Designing a minibinder for a Bacteroidales sorting domain

The target is a secretion system C-terminal sorting domain-containing protein from Bacteroidales, and the sequence used may be just one domain of it.

Target sequence: MEKNIQIYPNPTKGRLKVEIAGYENSDRCILRIYNASGQQIFSTHATSSRTELDLSSRANGIYILYISLNDRETTWKIIKK

The starting binder has 92 residues: MPSVEVIKKEENSFLLRVTLSRGEILYVRVIREDPNAEESLDEVQEQLIRLIYNFLKREAGKRNERRRLIQFIRKLQFEYALKGFNVQIVPL

Predicted starting complex, target first:
């Protein structure tokens, strides 16, 4: 199965999910979130097909979610309102 | 030799193929999300090609070129989001 990433809700009030269709336990998946100042405010490894991220304590605005899935990078604009 | 090529262009988006000095490839998709953005898609395309190419020339041969490029693109993502454009590294 080809792997597919879905991120929702976006915009979010604070909580969002990263869902990886086709996720396998052997996958290496790093998730990082950056704020507008360029600071990394969160970093984790995915351990399943779904990872919940929580920005509830963070300022409203634009964030960038970086995902490295088996050394293939994607970046995603996240709006926290 | 590094390069930045437009490999697909539509009414409100374009796709760049970015080739690093060591031959690695990143794809960058740019979408106009604000229909009232002050800059046109063509102006943003020209700006991003210039900015990314100049970065690649400056960073050619240095360690961690790919990671440094991703960091640079992340800065562009924040900057262009304020202008109404979604700049995104995508899997292709």
């Amino acid at each position: 199965m080809e792997k597919n990433i879905q991120i929702y809700p976006n915009p979010t009030k604070g909580r969002l999910k990263v869902e990886i269709a086709g996720y396998e336990n052997s996958d290496r998946c790093i998730l990082r979130i950056y704020n507008a100042s360029g600071q990394q405010i969160f970093s984790t490894h995915a351990t399943s097909s779904r990872t919940e991220l929580d920005l509830s304590s963070r300022a409203n605005g634009i964030y960038i979610l970086y995902i490295s899935l088996n050394d293939r990078e994607t970046t995603w604009k996240i709006i926290k309102k | 030799m590094p390069s930045v090529e437009v490999i697909k262009k539509e009414e409100n988006s374009f796709l760049l193929r970015v080739t690093l000095s060591r031959g690695e490839i990143l794809y960058v998709r740019v979408i106009r999300e604000d229909p009232n953005a002050e800059e046109s898609l063509d102006e943003v395309q020209e700006q991003l090609i210039r900015l990314i190419y100049n970065f690649l020339k400056r960073e050619a041969g240095k360690r961690n070129e790919r990671r440094r490029l991703i960091q640079f693109i992340r800065k562009l993502q924040f900057e262009y989001a304020l202008k109404g454009f979604n700049v995104q590294i995508v899997p292709l």

The site lies mainly on the target's strands, taking in Y34, I62, I64, Y66 and the stretch from R72 to K77, with nearby loop residues such as A36. The binder meets it chiefly through helix 2 and strand 4. All structures and outcomes are computed, not measured: each effect comes from comparing predicted interfaces. Mutations always refer to the binder, and each candidate is built on and compared with the running best, initially the starting design.

1. Problem: What does R66L/Q77F/A81Q do in helix 2? Solution: Predicted binding is greatly reduced. Binder R66 originally forms a salt bridge with target E73, Q77 packs against target I64 and hydrogen-bonds to T75, and A81 grazes the target. Leucine and phenylalanine cannot make those polar links, but the candidate has no reliable pose, and no single mutation can be blamed.

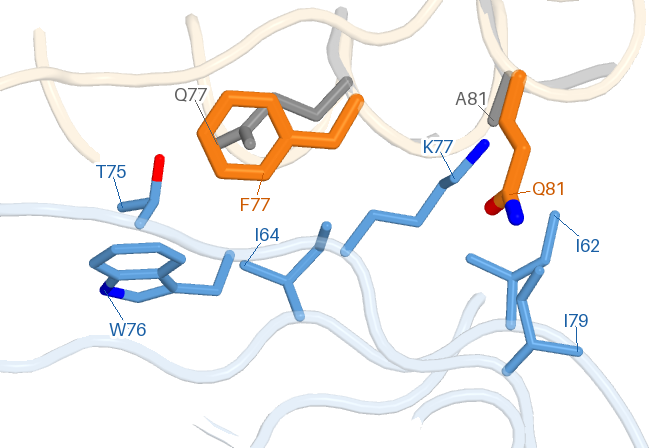
Q77F and A81Q are overlaid on the earlier pose near target I62, I64, T75 and K77, with old side chains gray, new ones orange and target residues blue. Only one of the repeated predictions is pictured each time, with dashes for its possible hydrogen bonds; some don't hold up in repeat predictions, and the text doesn't count them.

2. Problem: How does F78Y/A81L/I89Y fare? Solution: It is expected to be a much weaker binder. In the running best, F78 on helix 2 covers target Y34 to A36 and I62 to I64, while I89 on strand 4 lies against target T74 and T75, pairing backbones with T75. All three replacements are larger, so crowding is plausible, though no dependable pose emerges.

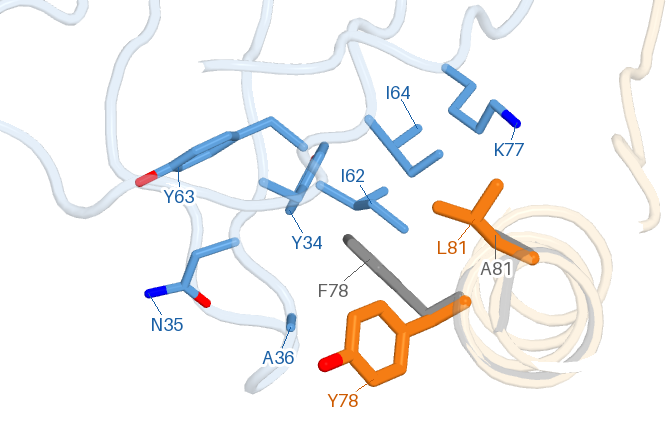
F78Y and A81L are overlaid on the earlier pose near target Y34, A36, I62 and I64.

3. Problem: What follows from Q77M alone? Solution: Predicted binding is sharply reduced. The binder adopts a different pose, with M77 leaving target I64 for E73, T74 and T75. A backbone hydrogen bond to T75 appears, but methionine lacks glutamine's amide, which may help hold the original arrangement.

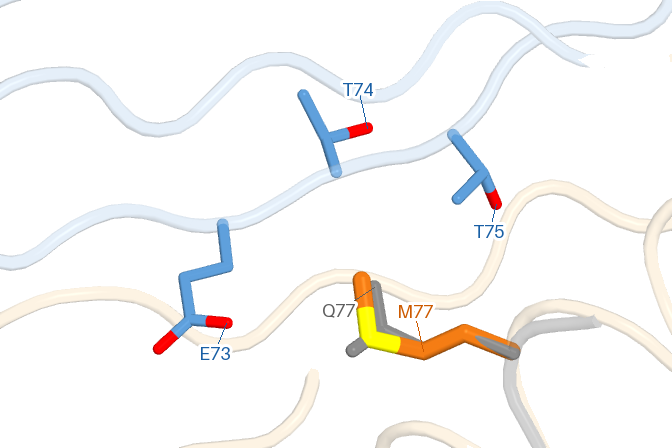
Q77M is shown near target E73, T74 and T75, with the old binder laid onto the new pose.

4. Problem: What is the effect of R74L/F78L/Q88W? Solution: This candidate is expected to bind far more weakly. On helix 2, L74 keeps arginine's contacts with target Y34 and I64, while L78 retains only A36 and I64. On strand 4, W88 loses glutamine's hydrogen bond to the target T75 backbone. Binder N86 also leaves target K77, and a new backbone hydrogen bond between I89 and target T74 apparently fails to compensate.

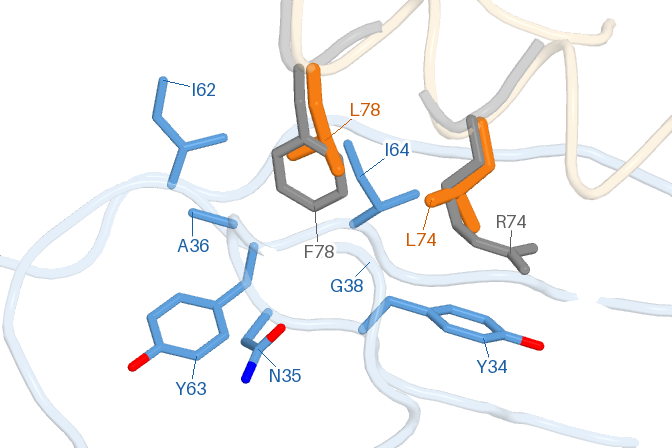
F78L and R74L are shown near target Y34, A36 and I64.

5. Problem: How does N86S on strand 4 compare? Solution: Predicted binding is heavily reduced. Asparagine rests against target K77, whereas the shorter serine makes no lasting contact. That small change does not readily explain so large a drop.

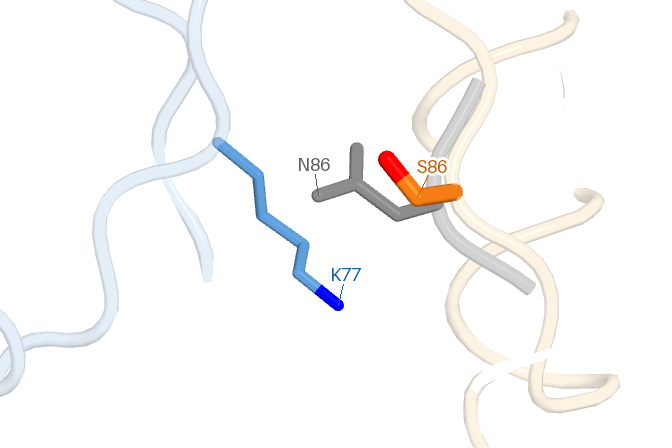
N86S is shown beside target K77.

6. Problem: What happens with E33K/R74Y/I89T? Solution: A much weaker binder is expected, with no trustworthy pose. Binder E33, in a loop, originally forms a salt bridge with target K77, so lysine could turn attraction into repulsion. The ring at 74 and the smaller, polar side chain at 89 may contribute too.

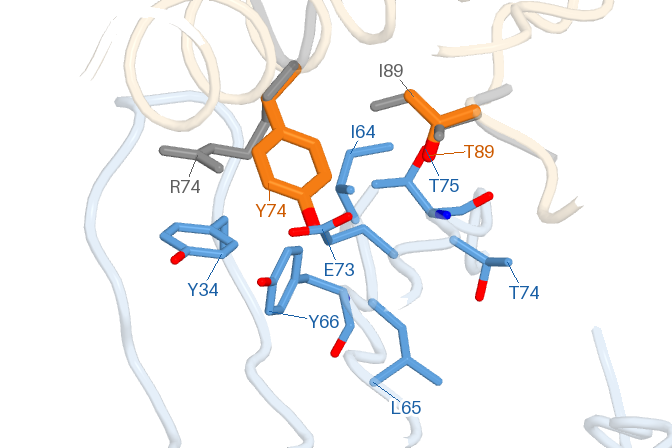
I89T and R74Y are overlaid on the earlier pose near target Y34, I64, T74 and T75.

7. Problem: What does Q77Y do? Solution: Predicted binding is greatly reduced, and the pose becomes uncertain. Tyrosine can hydrogen-bond, but its rigid ring probably cannot reproduce glutamine's fit against target I64 and T75.

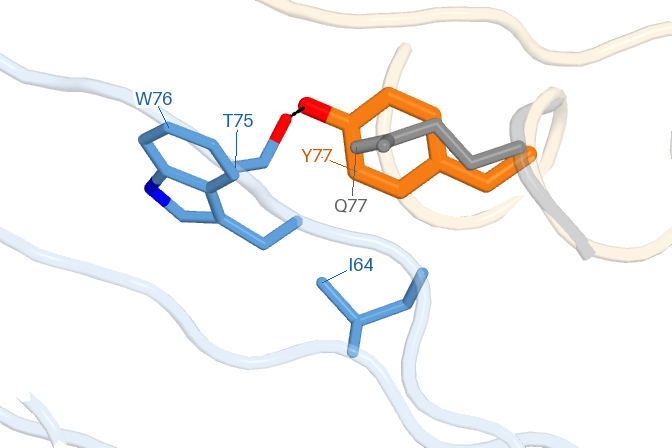
Q77Y is shown near target I64, T75 and W76.

8. Problem: How does L26I/E33K/R74L fare? Solution: It is expected to be a weaker binder. On strand 3, I26 loses leucine's faint contact with target E73, and binder positions 33 and 86 both release target K77. Meanwhile, L74 adds target T75 to Y34 and I64, and binder Q71 hydrogen-bonds to Y34. The lost salt bridge may outweigh these gains.

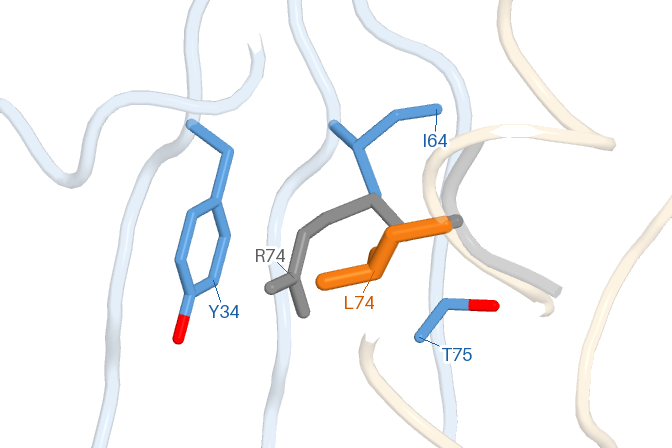
R74L is shown near target Y34, I64 and T75.

9. Problem: What comes of R66K/R74D/I89V? Solution: Predicted binding is steeply reduced, and the binder cannot be placed with confidence. Lysine keeps the charge at 66 and valine only trims 89. Aspartate is the most drastic change, putting a short, charged group where arginine's long chain meets target Y34 and I64, but its role is not isolated.

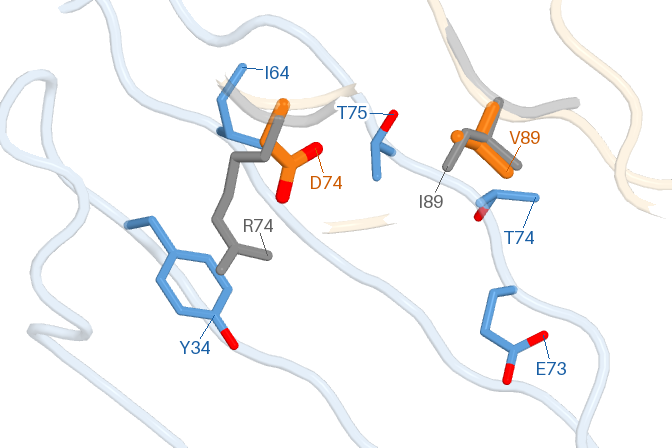
I89V and R74D are shown near target Y34, I64, T74 and T75.

10. Problem: What does R74Y/Q77M/A81I do to the interface? Solution: This is expected to be a far weaker binder, without a reliable pose. All three mutations lie on the target-facing side of helix 2. Q77M is damaging alone, so losing glutamine's link to target T75 could be explanation enough.

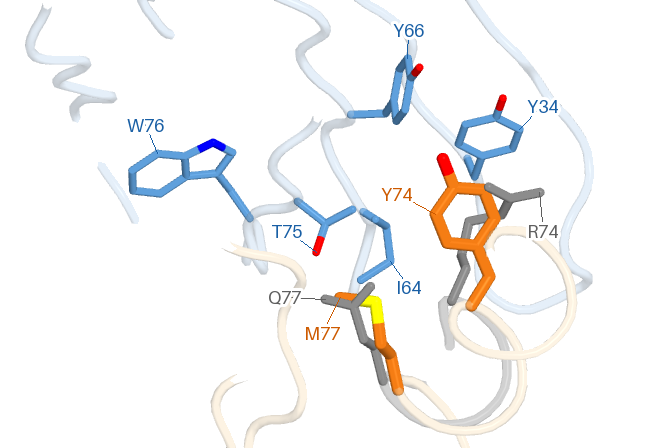
R74Y and Q77M are shown near target Y34, I64 and T75.

11. Problem: How does F78N/N86R/I89V compare? Solution: Predicted binding is much reduced. Asparagine removes a broad nonpolar surface at 78, and arginine at 86 could bring a positive charge close to target K77. With no credible pose, both explanations remain tentative.

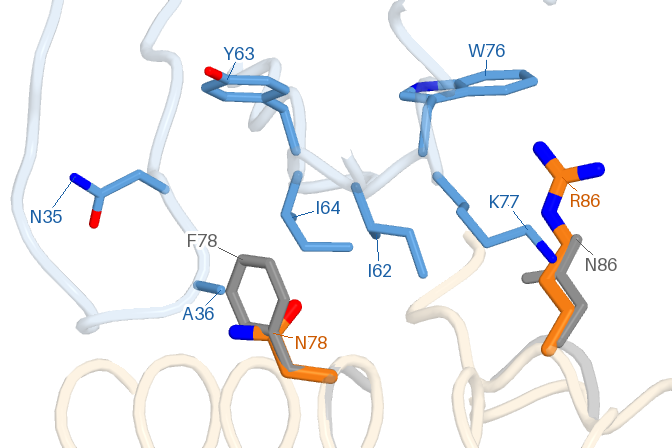
F78N and N86R are overlaid on the earlier pose near target A36, I62, I64 and K77.

12. Problem: What is the effect of R74I? Solution: The candidate is expected to be a much stronger binder and becomes the running best. Isoleucine keeps the contacts with target Y34 and I64 and adds T75. A compact hydrophobic side chain probably suits this patch better than a flexible, charged one. Binder N86 loses its contact with target K77, so that contact appears dispensable.

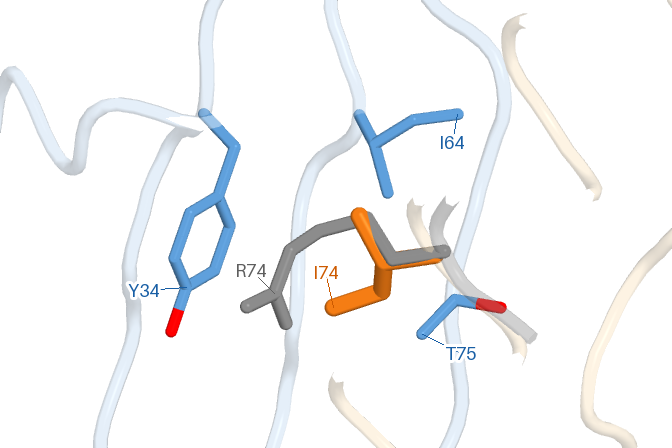
R74I is shown near target Y34, I64 and T75.

13. Problem: What follows from L26Y/R66M/I70R? Solution: Predicted binding is reduced. Binder Y26 gains packing and a hydrogen bond with target E73, while M66 abandons that residue. On helix 2, I70 originally packs against target Y66 and E73. R70 keeps Y66 and takes over the salt bridge to E73, but sits near target R32, where repulsion may offset the gains.

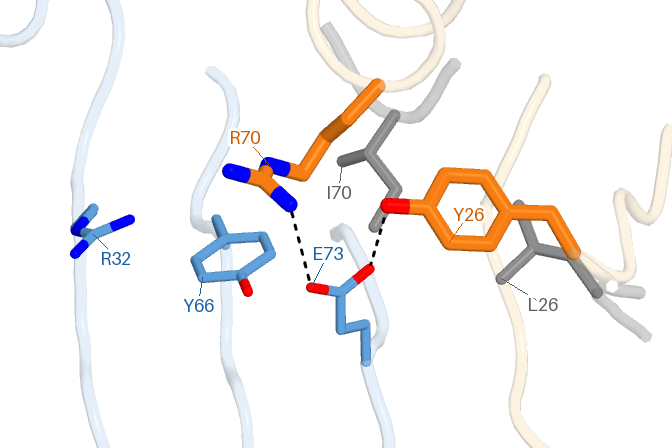
I70R and L26Y are shown near target R32, Y66 and E73.

14. Problem: What does L82K on helix 2 do? Solution: Predicted binding is essentially unchanged, and the mutation is not kept. Neither side chain makes steady contact with the target, which likely explains the indifference.

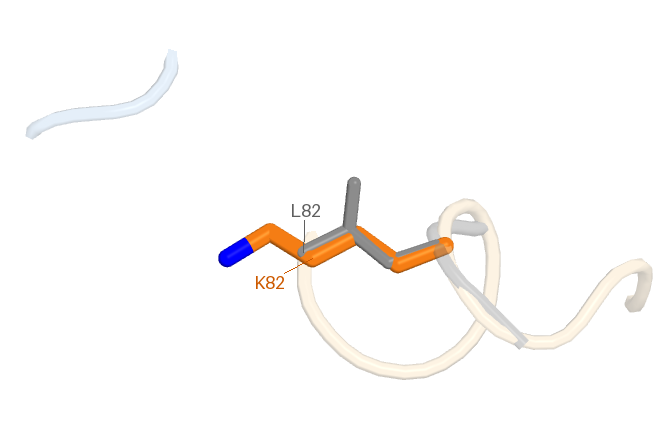
L82K is shown with no target residue close enough to draw.

15. Problem: How does Q71H/F78L/P91I fare? Solution: Predicted binding is improved, and all three mutations join R74I in the running best. On helix 2, H71 hydrogen-bonds to target Y34, where glutamine had no steady contact, while L78 covers less than phenylalanine, keeping N35, A36 and I64. In the terminal loop, I91 extends proline's contact with target T74 to R72 and E73. Binder I89 also gains a backbone hydrogen bond with T74. The credit cannot be divided among the mutations.

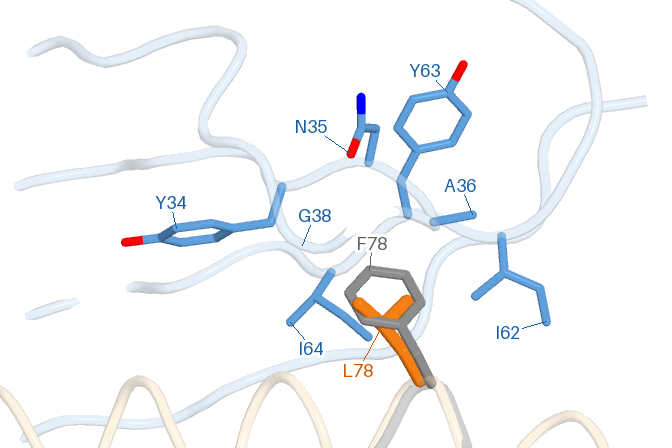
F78L is shown near target N35, A36 and I64.

16. Problem: What happens with L26I/L78V/Q88D? Solution: A far weaker binder is expected. Binder I26 loses its slight touch on target E73, the shorter V78 loses N35, and D88 gives up the hydrogen bond to the T75 backbone. Aspartate lacks glutamine's reach and hydrogen-bond donor, which may matter. Added packing from binder R66 to target E73 and a backbone hydrogen bond between L92 and target R72 do not rescue it.

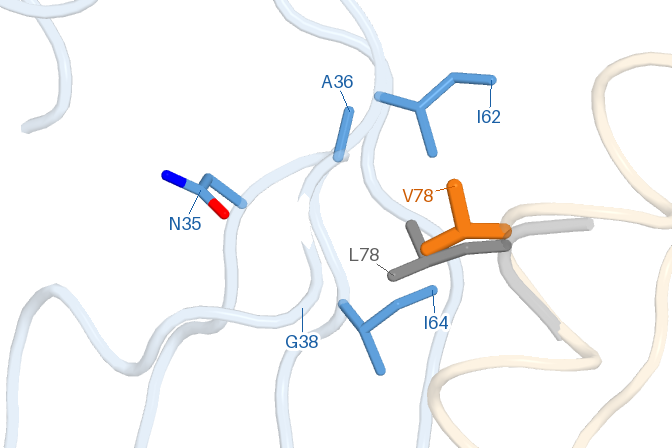
L78V is shown near target N35, A36 and I64.

17. Problem: How does I91T compare? Solution: Predicted binding is about the same, so isoleucine stays. Threonine still touches target R72 and T74 but loses E73, and binder I89 loses its backbone hydrogen bond with T74. Neither lost contact seems decisive.

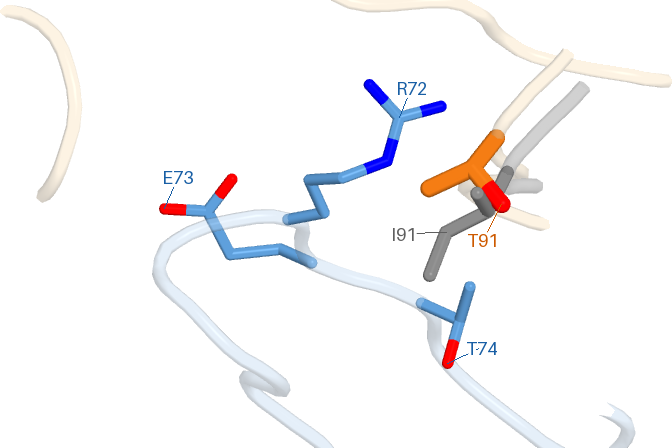
I91T is shown near target R72, E73 and T74.

18. Problem: What does Q77L do? Solution: Predicted binding is greatly reduced. Leucine still packs against target I64 and reaches K77, but cannot make the side-chain hydrogen bond to T75. Together with the methionine and tyrosine results, this suggests that glutamine's shape and amide both matter.

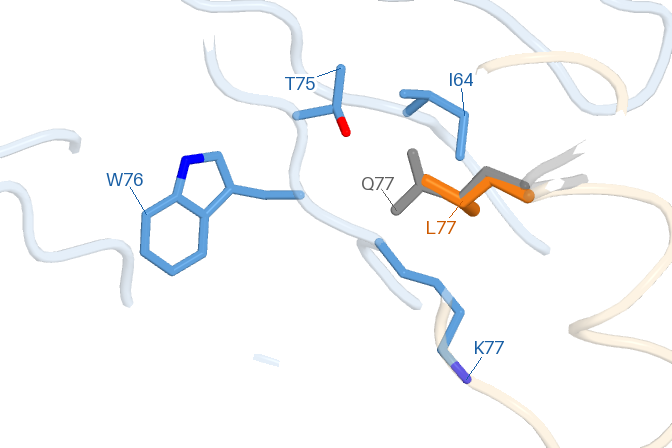
Q77L is shown near target I64, T75 and K77.

The overall best is candidate 15, carrying Q71H/R74I/F78L/P91I. Its interface is modelled with confidence, and it is expected to be a much stronger binder than the start.

Final sequence: MPSVEVIKKEENSFLLRVTLSRGEILYVRVIREDPNAEESLDEVQEQLIRLIYNFLKREAGKRNERRRLIHFIIKLQLEYALKGFNVQIVIL

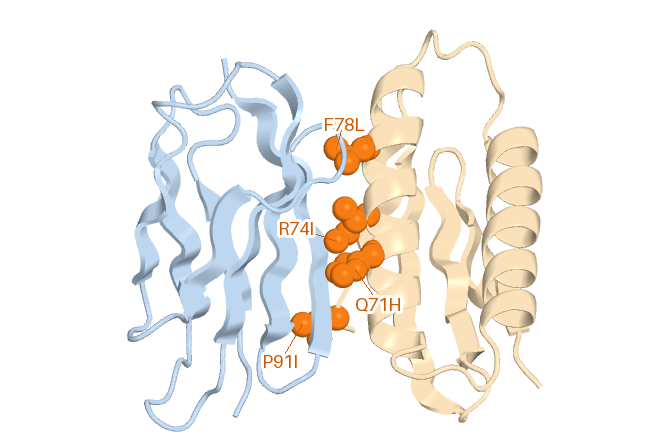
The final complex is shown with the target pale blue, the binder pale orange and side chains that differ from the start as orange spheres.

On helix 2, the predictions favor isoleucine at binder 74 against target Y34, I64 and T75, and glutamine at 77 to hydrogen-bond with T75. These preferences have single-mutation support. Combined mutations suggest leucine or phenylalanine at 78, isoleucine at 70 and histidine at 71 facing target Y34. Along the target's T75 strand, the favored design keeps binder Q88 and the backbone pairing of I89, while 91 accepts isoleucine or threonine. It also keeps the salt bridges from binder E33 to target K77 and from binder R66 to target E73.

The predictions argue against hydrophobic or aromatic replacements at binder 77 and serine at 86. More tentatively, they disfavor short or polar side chains at 74 and 78, replacing Q88, and positive charges near target R32 or K77.